# Reading a fasciclin site, one change at a time

## The site and the starting binder

One arginine gives this site its character. It sits on a strand, carries a positive charge, and looks out among mostly greasy and small neighbors. What should a binder place around it? The target is a fasciclin domain-containing protein from Nostocales, an order of cyanobacteria, and the sequence here may be one domain of it. Nothing below was measured in a laboratory: the structures and the binding outcomes are all computed predictions.

Target sequence: MRLTPVYYVILRLESVAFAKLPKGTVDSLLKDIPKLKKILTYHVVSGKVLAADVVKLKSATTVEGSDVKIDASHGVKINNATVATPDIAADNGVIHVIDTVLIPA

Starting binder sequence: ENINEEFERFKIIMKAWADIWADPGYSKDIKRAIRRNIRREIRRFRRRLRREGKSSEYGLEDRLSELEKEVMKRTRQ

The arginine is the target's Arg12. Nearby strands supply the target's Tyr8, Ile10, Ala89, Ala90 and Ile95. Target helices add Leu30, Leu36, Lys37 and Leu40, and the loops bring Val63 and Asp91.

The binder meets this surface with two helices joined by a loop. Its first helix lays Ile12, Ala16, Trp17 and Ile20 against the target's helices. Its second runs beside the strands, with the binder's Glu41 and Arg44 both close to the target's Arg12. This starting design is the first incumbent, and each step is compared with the incumbent of its moment.

## The first helix and the target's leucines

Q: In which direction does alanine 16 to leucine, in the middle of the first helix, push predicted binding?

A: Sharply downward, so the incumbent stays. The binder's Ala16 packs against the target's Leu36. With leucine there, the model no longer gives a trustworthy placement, so there are no new contacts to read. A likely reason is size: leucine is much bulkier than alanine.

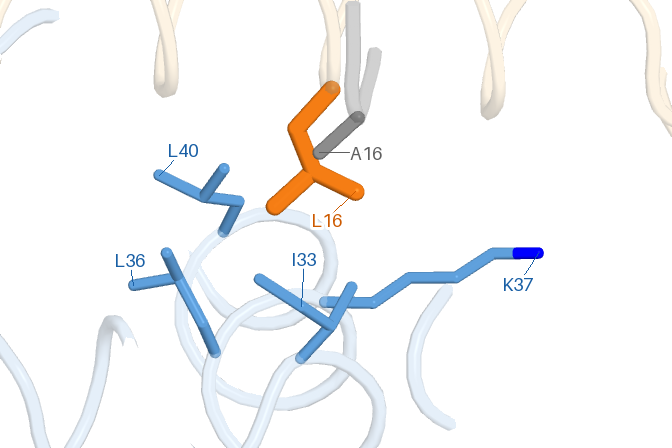
Alanine 16 to leucine, with the old side chain in gray, the new one in orange and the target's Ile33, Leu36, Lys37 and Leu40 in blue. Dashes in these pictures mark polar contacts in a single prediction; the text goes by what most predictions agree on, which may be fewer bonds.

Q: Is predicted binding lost with isoleucine 12 to glutamate on the first helix, made together with glutamate 41 to tyrosine on the second?

A: Yes, binding is expected to decline, and the incumbent holds. The binder's Glu12 still lies against the target's Leu30, as Ile12 does. Tyr41 keeps contact with the target's Arg12 and adds Leu13, including a hydrogen bond to that residue's backbone. The binder's Arg9 also gains contacts with the target's Val26 and Asp27. The extra contacts don't rescue the pair. Perhaps a charged side chain suits Leu30 less well than an oily one, but the two changes are not separated.

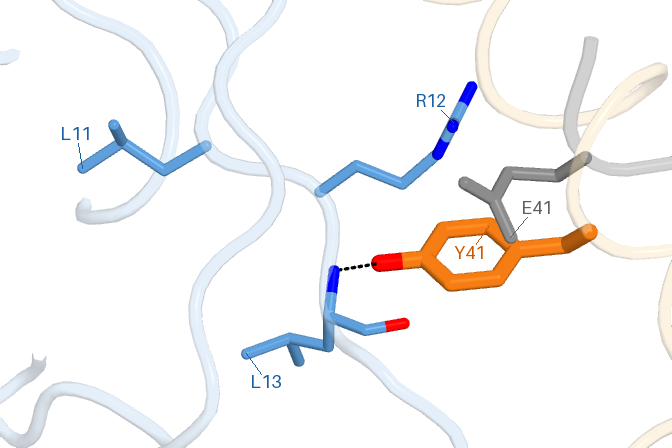
Glutamate 41 to tyrosine, beside the target's Leu11, Arg12 and Leu13.

## The second helix beside Ala90 and Asp91

Q: For predicted binding to the target, is the variant with glutamate 1 to glutamine and arginine 40 to lysine an upgrade or a downgrade?

A: Neither; it is modelled as a sideways move, and the incumbent stays. At the binder's loose front end, Glu1 has no lasting contact, and Gln1 only brushes the target's Lys23. On the second helix, Arg40 packs against the target's Ile95, while Lys40 instead forms a salt bridge with the target's Asp87. Lysine keeps the positive charge, which may be why little changes overall.

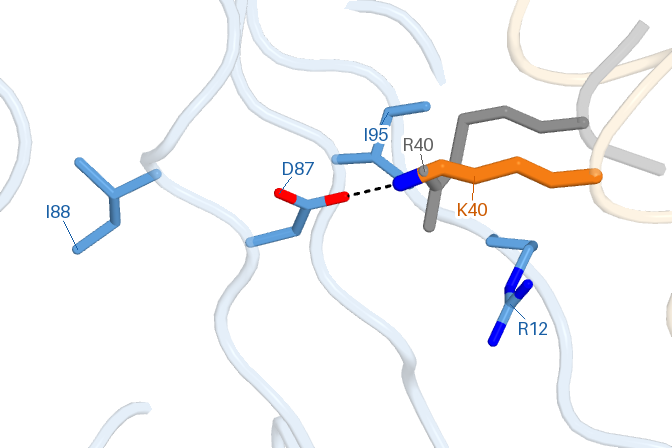
Arginine 40 to lysine, with the target's Arg12, Asp87, Ile88 and Ile95.

Q: In which direction does the pair arginine 9 to lysine and arginine 36 to glutamate push predicted binding?

A: Upward. Both changes are carried forward in a new incumbent. The binder's Lys9 keeps its place against the target's Leu30 and adds a salt bridge with the target's Asp27. Glu36 is harder to read, since it sits near the target's Asp91, a like charge. Meanwhile the binder's Arg40 gains a hydrogen bond to the backbone of the target's Ala89 and packs on Ala90. The contacts don't show which change deserves the credit.

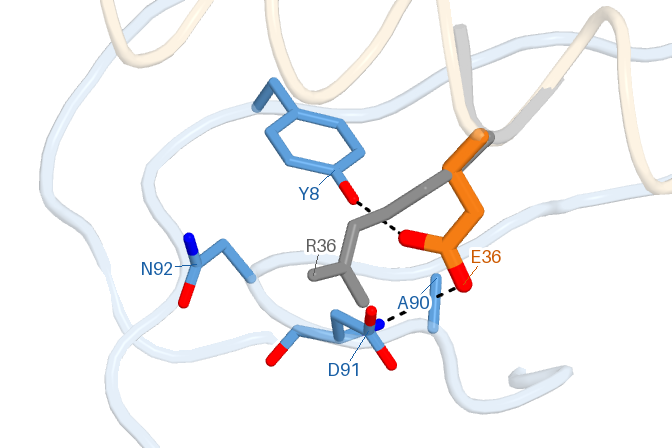
Arginine 36 to glutamate, with the target's Tyr8, Ala90, Asp91 and Asn92.

Q: Is predicted binding lost with glutamate 36 to histidine and arginine 40 to proline, one turn apart on the second helix?

A: Yes, binding is predicted to decline heavily, and the incumbent stays. His36 packs on the target's Ala90 and Ile95, but Pro40 keeps none of Arg40's contacts with Ala89, Ala90 and Ile95. The whole binder shifts. Its Ala33 leaves the target's Tyr8 and its Asn37 leaves Ile10, while new polar contacts form with the target's Asp91 and Asn92. Proline is short and uncharged, so it probably cannot stand in for Arg40, though histidine's share is unknown.

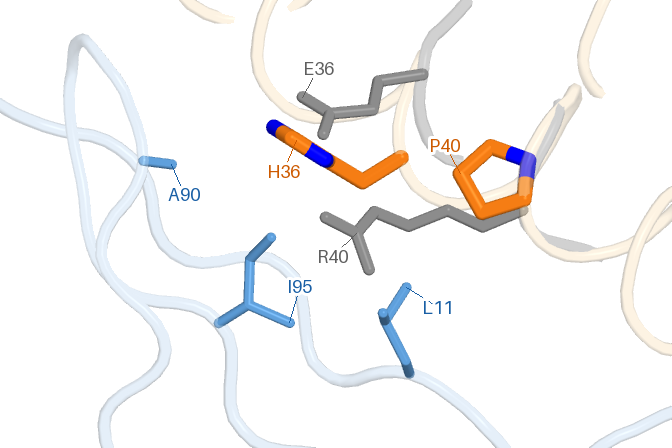
Glutamate 36 to histidine and arginine 40 to proline, the old binder laid onto the new pose, with the target's Leu11, Ala90 and Ile95.

Q: For predicted binding to the target, is the variant with isoleucine 12 to tyrosine and glutamate 36 to alanine an upgrade or a downgrade?

A: A downgrade, and a large one by prediction; the incumbent is unchanged. The binder's Tyr12 packs on the target's Leu30 and also reaches Ile33. Yet the binder's Lys9 loses its packing on Leu30, and Ala36 touches nothing steadily. Tyrosine is larger and more polar than isoleucine, which may crowd this spot, but the change at 36 could matter too.

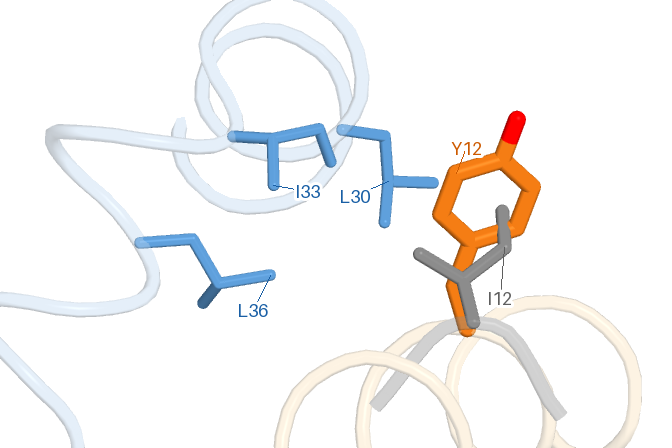
Isoleucine 12 to tyrosine, with the target's Leu30, Ile33 and Leu36.

## Around Arg12 and Leu30

Q: In which direction does arginine 44 to alanine, late in the second helix, push predicted binding?

A: Nowhere; it is predicted to stay put, and so does the incumbent. The binder's Arg44 packs on the target's Arg12 although the two carry the same charge. Ala44 hardly reaches it. Losing that packing may be balanced by losing the repulsion. Nearby, the binder's Ala33 gains the target's Ile10, while Arg40 lets go of Ala90.

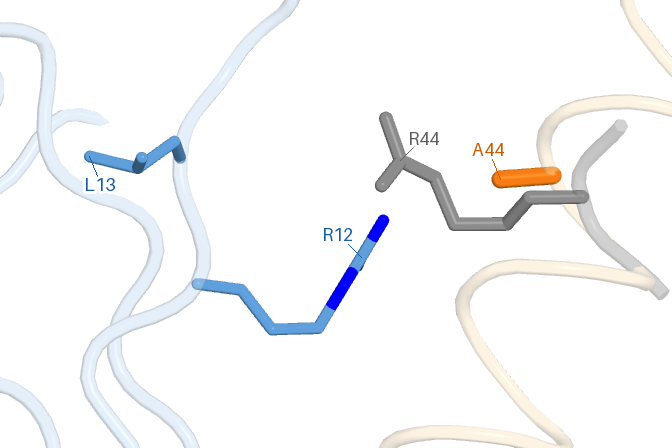
Arginine 44 to alanine, with the target's Arg12 and Leu13.

Q: Is predicted binding lost with lysine 9 to aspartate on the first helix and glutamate 41 to asparagine on the second?

A: Yes, binding is computed to decline, and the incumbent remains. The binder's Asp9 still packs on the target's Leu30, but the salt bridge from Lys9 to the target's Asp27 is gone. Asn41 has only a faint touch on the target's Arg12 and Leu13, where Glu41 packs on Arg12. Both changes discard a charge opposite to a nearby target residue's, a plausible reason for the loss, though neither is tested alone.

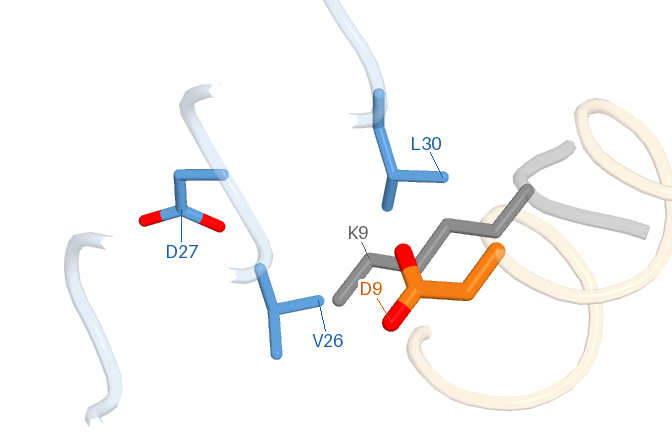
Lysine 9 to aspartate, with the target's Val26, Asp27 and Leu30.

Q: For predicted binding to the target, is the variant with lysine 9 to histidine and glutamate 36 to arginine an upgrade or a downgrade?

A: A downgrade, the model suggests, so the incumbent keeps its place. The binder's His9 holds on to the target's Leu30 but not the salt bridge with Asp27. Arg36 packs on the target's Ala90, and the like charge beside Asp91 is gone. In exchange, the binder's Arg40 loses both its packing on Ala90 and its hydrogen bond to the backbone of Ala89. Two arginines may be competing for one small patch.

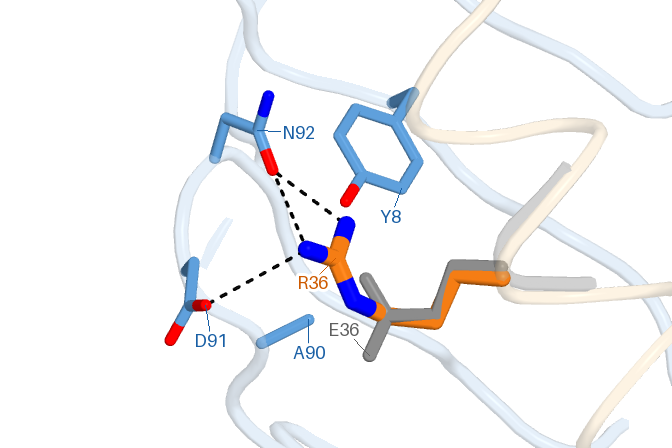
Glutamate 36 to arginine, with the target's Tyr8, Ala90, Asp91 and Asn92.

## Asp91, Arg12 and the start of the second helix

Q: In which direction does glutamate 36 to asparagine, taken alone, push predicted binding?

A: Nowhere; the prediction barely moves and the incumbent stays. The binder's Asn36 makes a hydrogen bond to the target's Asp91, where Glu36 sets a like charge. Against that, the binder's Arg40 gives up its hydrogen bond to the backbone of the target's Ala89. Asparagine is polar but uncharged, so it can plausibly sit beside Asp91 without repulsion.

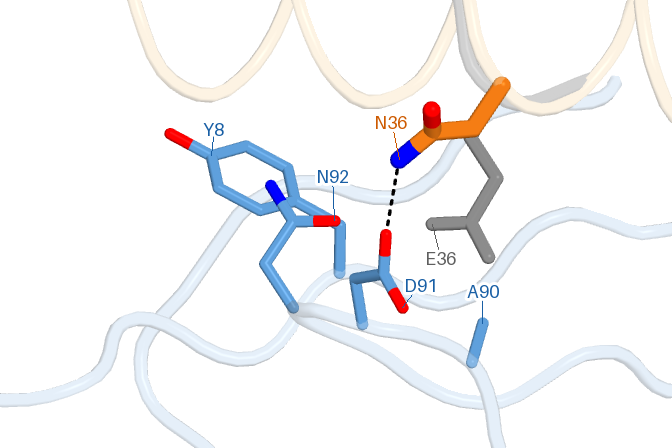
Glutamate 36 to asparagine, with the target's Tyr8, Ala90, Asp91 and Asn92.

Q: Is predicted binding lost with arginine 44 to serine?

A: No, it is expected to be preserved, with no new incumbent. The binder's Ser44 makes a hydrogen bond to the target's Arg12, replacing Arg44's packing and its like charge. As with alanine here, the binder's Ala33 gains the target's Ile10 and Arg40 loses Ala90. A small side chain seems to do about as well as the arginine.

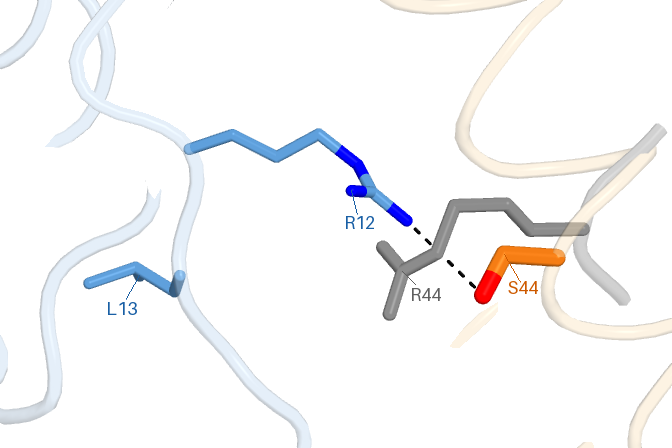
Arginine 44 to serine, with the target's Arg12 and Leu13.

Q: For predicted binding to the target, is the variant with aspartate 29 to serine and glutamate 36 to leucine an upgrade or a downgrade?

A: A downgrade, as modelled, and the incumbent stays. The binder's Asp29 makes only a light touch on the target's Tyr8, and Ser29 loses it. Leu36 finds no steady partner, and the binder's Arg40 drops its packing on the target's Ala90. Oily leucine is probably a poor match for the polar surroundings of Asp91, but the pair cannot be untangled.

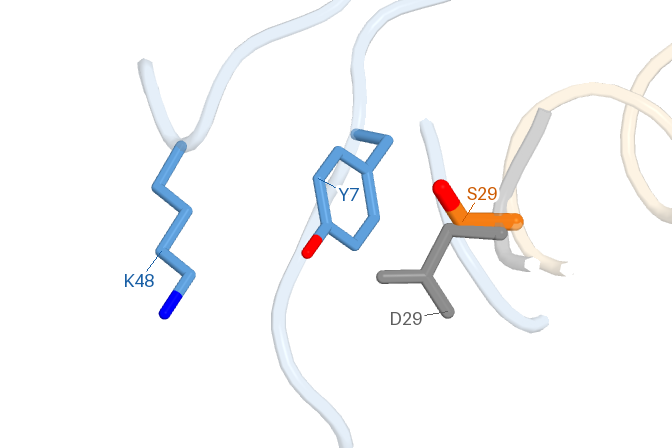
Aspartate 29 to serine, with the target's Tyr7 and Lys48.

## The loop by Val63, and both helices

Q: In which direction does tyrosine 26 to arginine, in the loop between the helices, push predicted binding?

A: Upward, and this single change is carried forward in a new incumbent. Oddly, the binder's Tyr26 packs on the target's Val63, while Arg26 scarcely meets it. The contacts don't explain the gain.

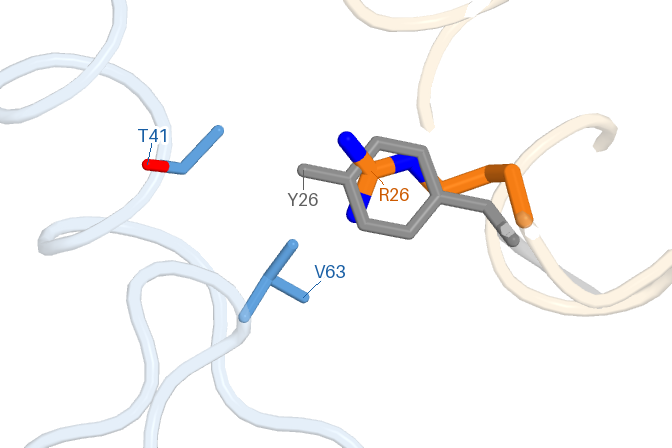
Tyrosine 26 to arginine, with the target's Thr41 and Val63.

Q: Is predicted binding lost with lysine 9 to arginine on the first helix and asparagine 37 to histidine on the second?

A: No, binding is predicted to be gained, and both changes enter a new incumbent. Position 9 returns to its starting residue: Arg9 keeps the target's Leu30 but not the salt bridge with Asp27. The binder's His37 stays on the target's Ile10 and extends to Arg12. Histidine's larger ring may help it cover both, though the pair shares the credit.

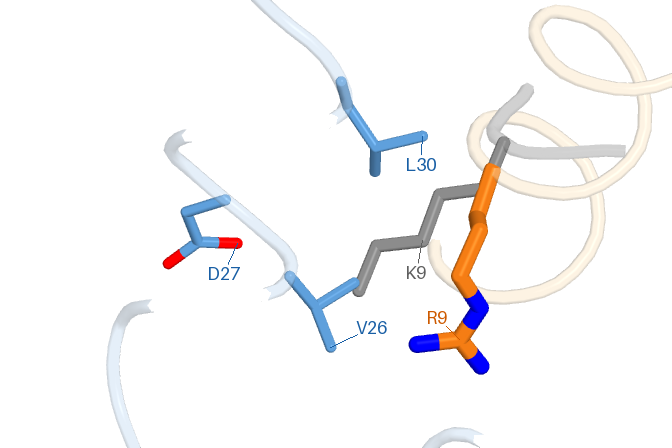
Lysine 9 to arginine, with the target's Val26, Asp27 and Leu30.

Q: For predicted binding to the target, is the glutamate 36 to proline variant an upgrade or a downgrade?

A: A steep downgrade by prediction, and the incumbent stands. In this incumbent the binder's Glu36 makes hydrogen bonds to the target's Tyr8 and to the backbone of Asp91, and packs on Ala90, despite the like charge of Asp91. Pro36 keeps none of this, and the binder's Arg40 loses its hydrogen bond to the backbone of Ala89. Proline generally fits poorly inside a helix, a likely reason here.

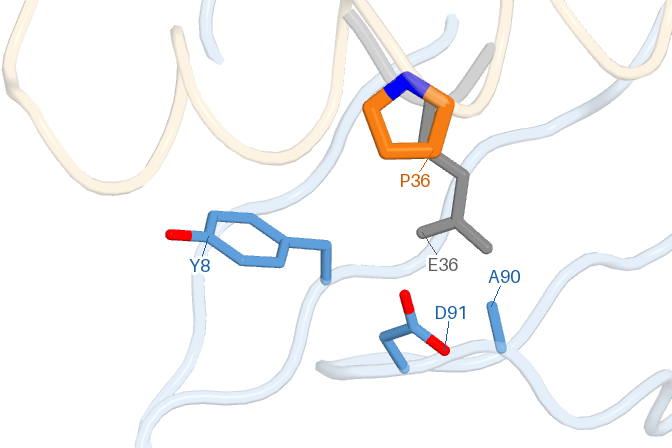
Glutamate 36 to proline, with the target's Tyr8, Ala90 and Asp91.

Q: In which direction does the pair alanine 16 to serine and arginine 26 to methionine push predicted binding?

A: Downward, so the incumbent remains. The binder's Ser16 swaps firm packing on the target's Leu36 for faint touches on Ile33, Leu36, Lys37 and Leu40. Met26 does pack on the target's Val63, yet that doesn't save the pair. Serine is nearly as small as alanine but more polar, which may suit this oily surface less; methionine's part stays open.

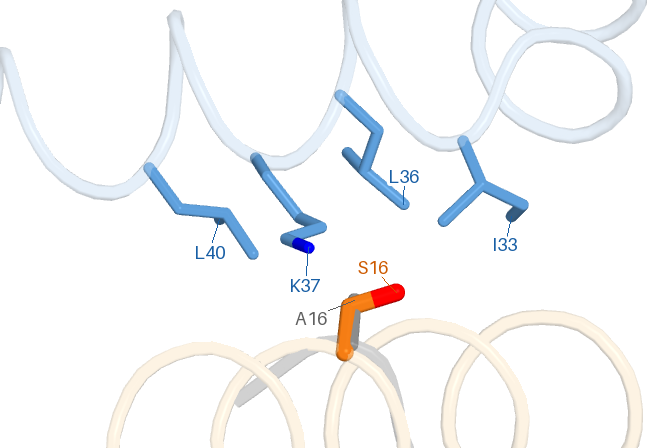
Alanine 16 to serine, with the target's Ile33, Leu36, Lys37 and Leu40.

Q: Is predicted binding lost with tryptophan 17 to valine on the first helix and isoleucine 30 to leucine on the second?

A: Yes, a heavy decline is predicted, and the incumbent stays. The binder's Trp17 packs on the target's Leu40 and Val44, and its Ile30 on the target's Ser46 and Val63. The variant has no placement reliable enough to say what replaces them. Valine is far smaller than tryptophan and may leave a gap, but leucine's effect is not isolated.

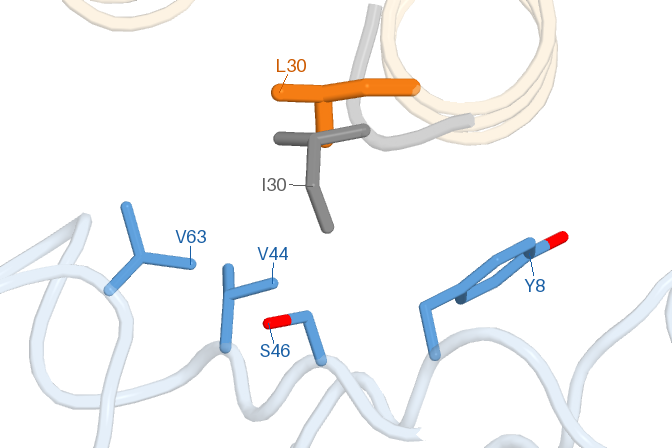
Isoleucine 30 to leucine, the variant laid onto the earlier design's pose, with the target's Tyr8, Val44, Ser46 and Val63.

Q: For predicted binding to the target, is the variant with isoleucine 20 to phenylalanine and arginine 44 to aspartate an upgrade or a downgrade?

A: A downgrade, predicted to be large, and the incumbent is kept. The binder's Ile20 packs on the target's Lys37, Leu40 and Thr41, and its Arg44 on Arg12. Again the model cannot place the variant dependably. Phenylalanine may be too large for isoleucine's spot, but the pairing leaves that unsettled.

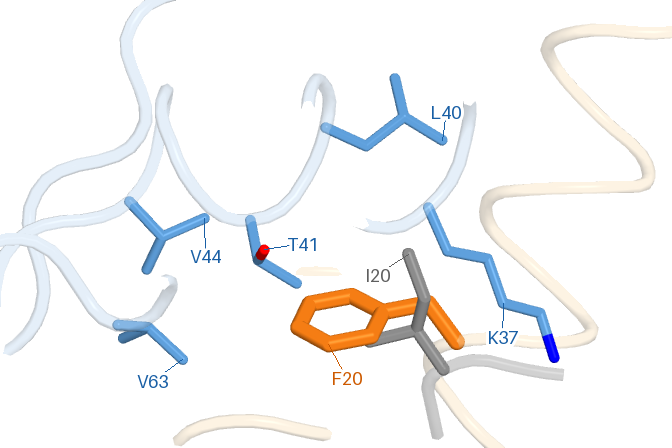
Isoleucine 20 to phenylalanine, with the target's Lys37, Leu40, Thr41, Val44 and Val63.

## What this target wants from a binder

The last incumbent is the overall best, and it is predicted to bind far better than the starting design. It differs at three positions: arginine 26, glutamate 36 and histidine 37.

Final binder sequence: ENINEEFERFKIIMKAWADIWADPGRSKDIKRAIREHIRREIRRFRRRLRREGKSSEYGLEDRLSELEKEVMKRTRQ

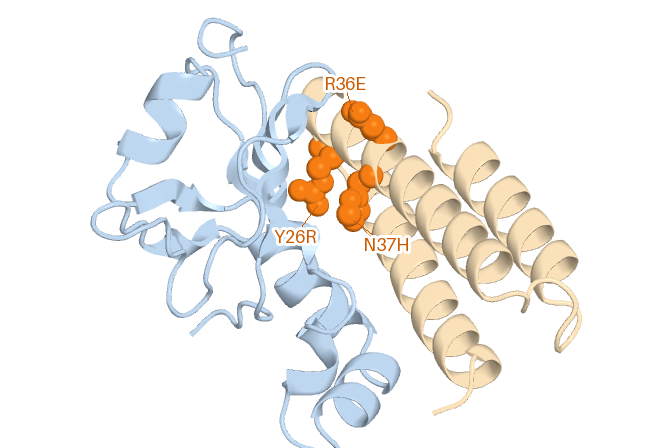
The whole final complex, target in pale blue and binder in pale orange, with the side chains that differ from the start as orange spheres.

On the first helix, the predictions favor an oily face against the target's helices: isoleucine at 12 and 20, tryptophan at 17, and a small alanine at 16. Only leucine at 16 is shown to be costly by itself; the other warnings come from paired changes. Position 9 seems to want a positive charge above Leu30, as lysine or arginine. The salt bridge with Asp27 looks optional.

On the second helix, the predictions favor isoleucine at 30 and a polar residue at 36, where glutamate and asparagine come out level and proline alone does great harm. Position 40 appears to want a long, positive side chain near Ala89 and Ile95, with proline a risk. Histidine at 37 reaches Ile10 and Arg12, but its benefit was never separated from that of arginine 9.

Around Arg12, position 44 is forgiving: arginine, alanine and serine are predicted to do about equally well. Glutamate at 41 is worth keeping, though only paired changes argue for it. In the loop, arginine at 26 is favored over tyrosine for reasons the contacts don't reveal. That is a useful caution: on this target, more contact does not always mean better predicted binding.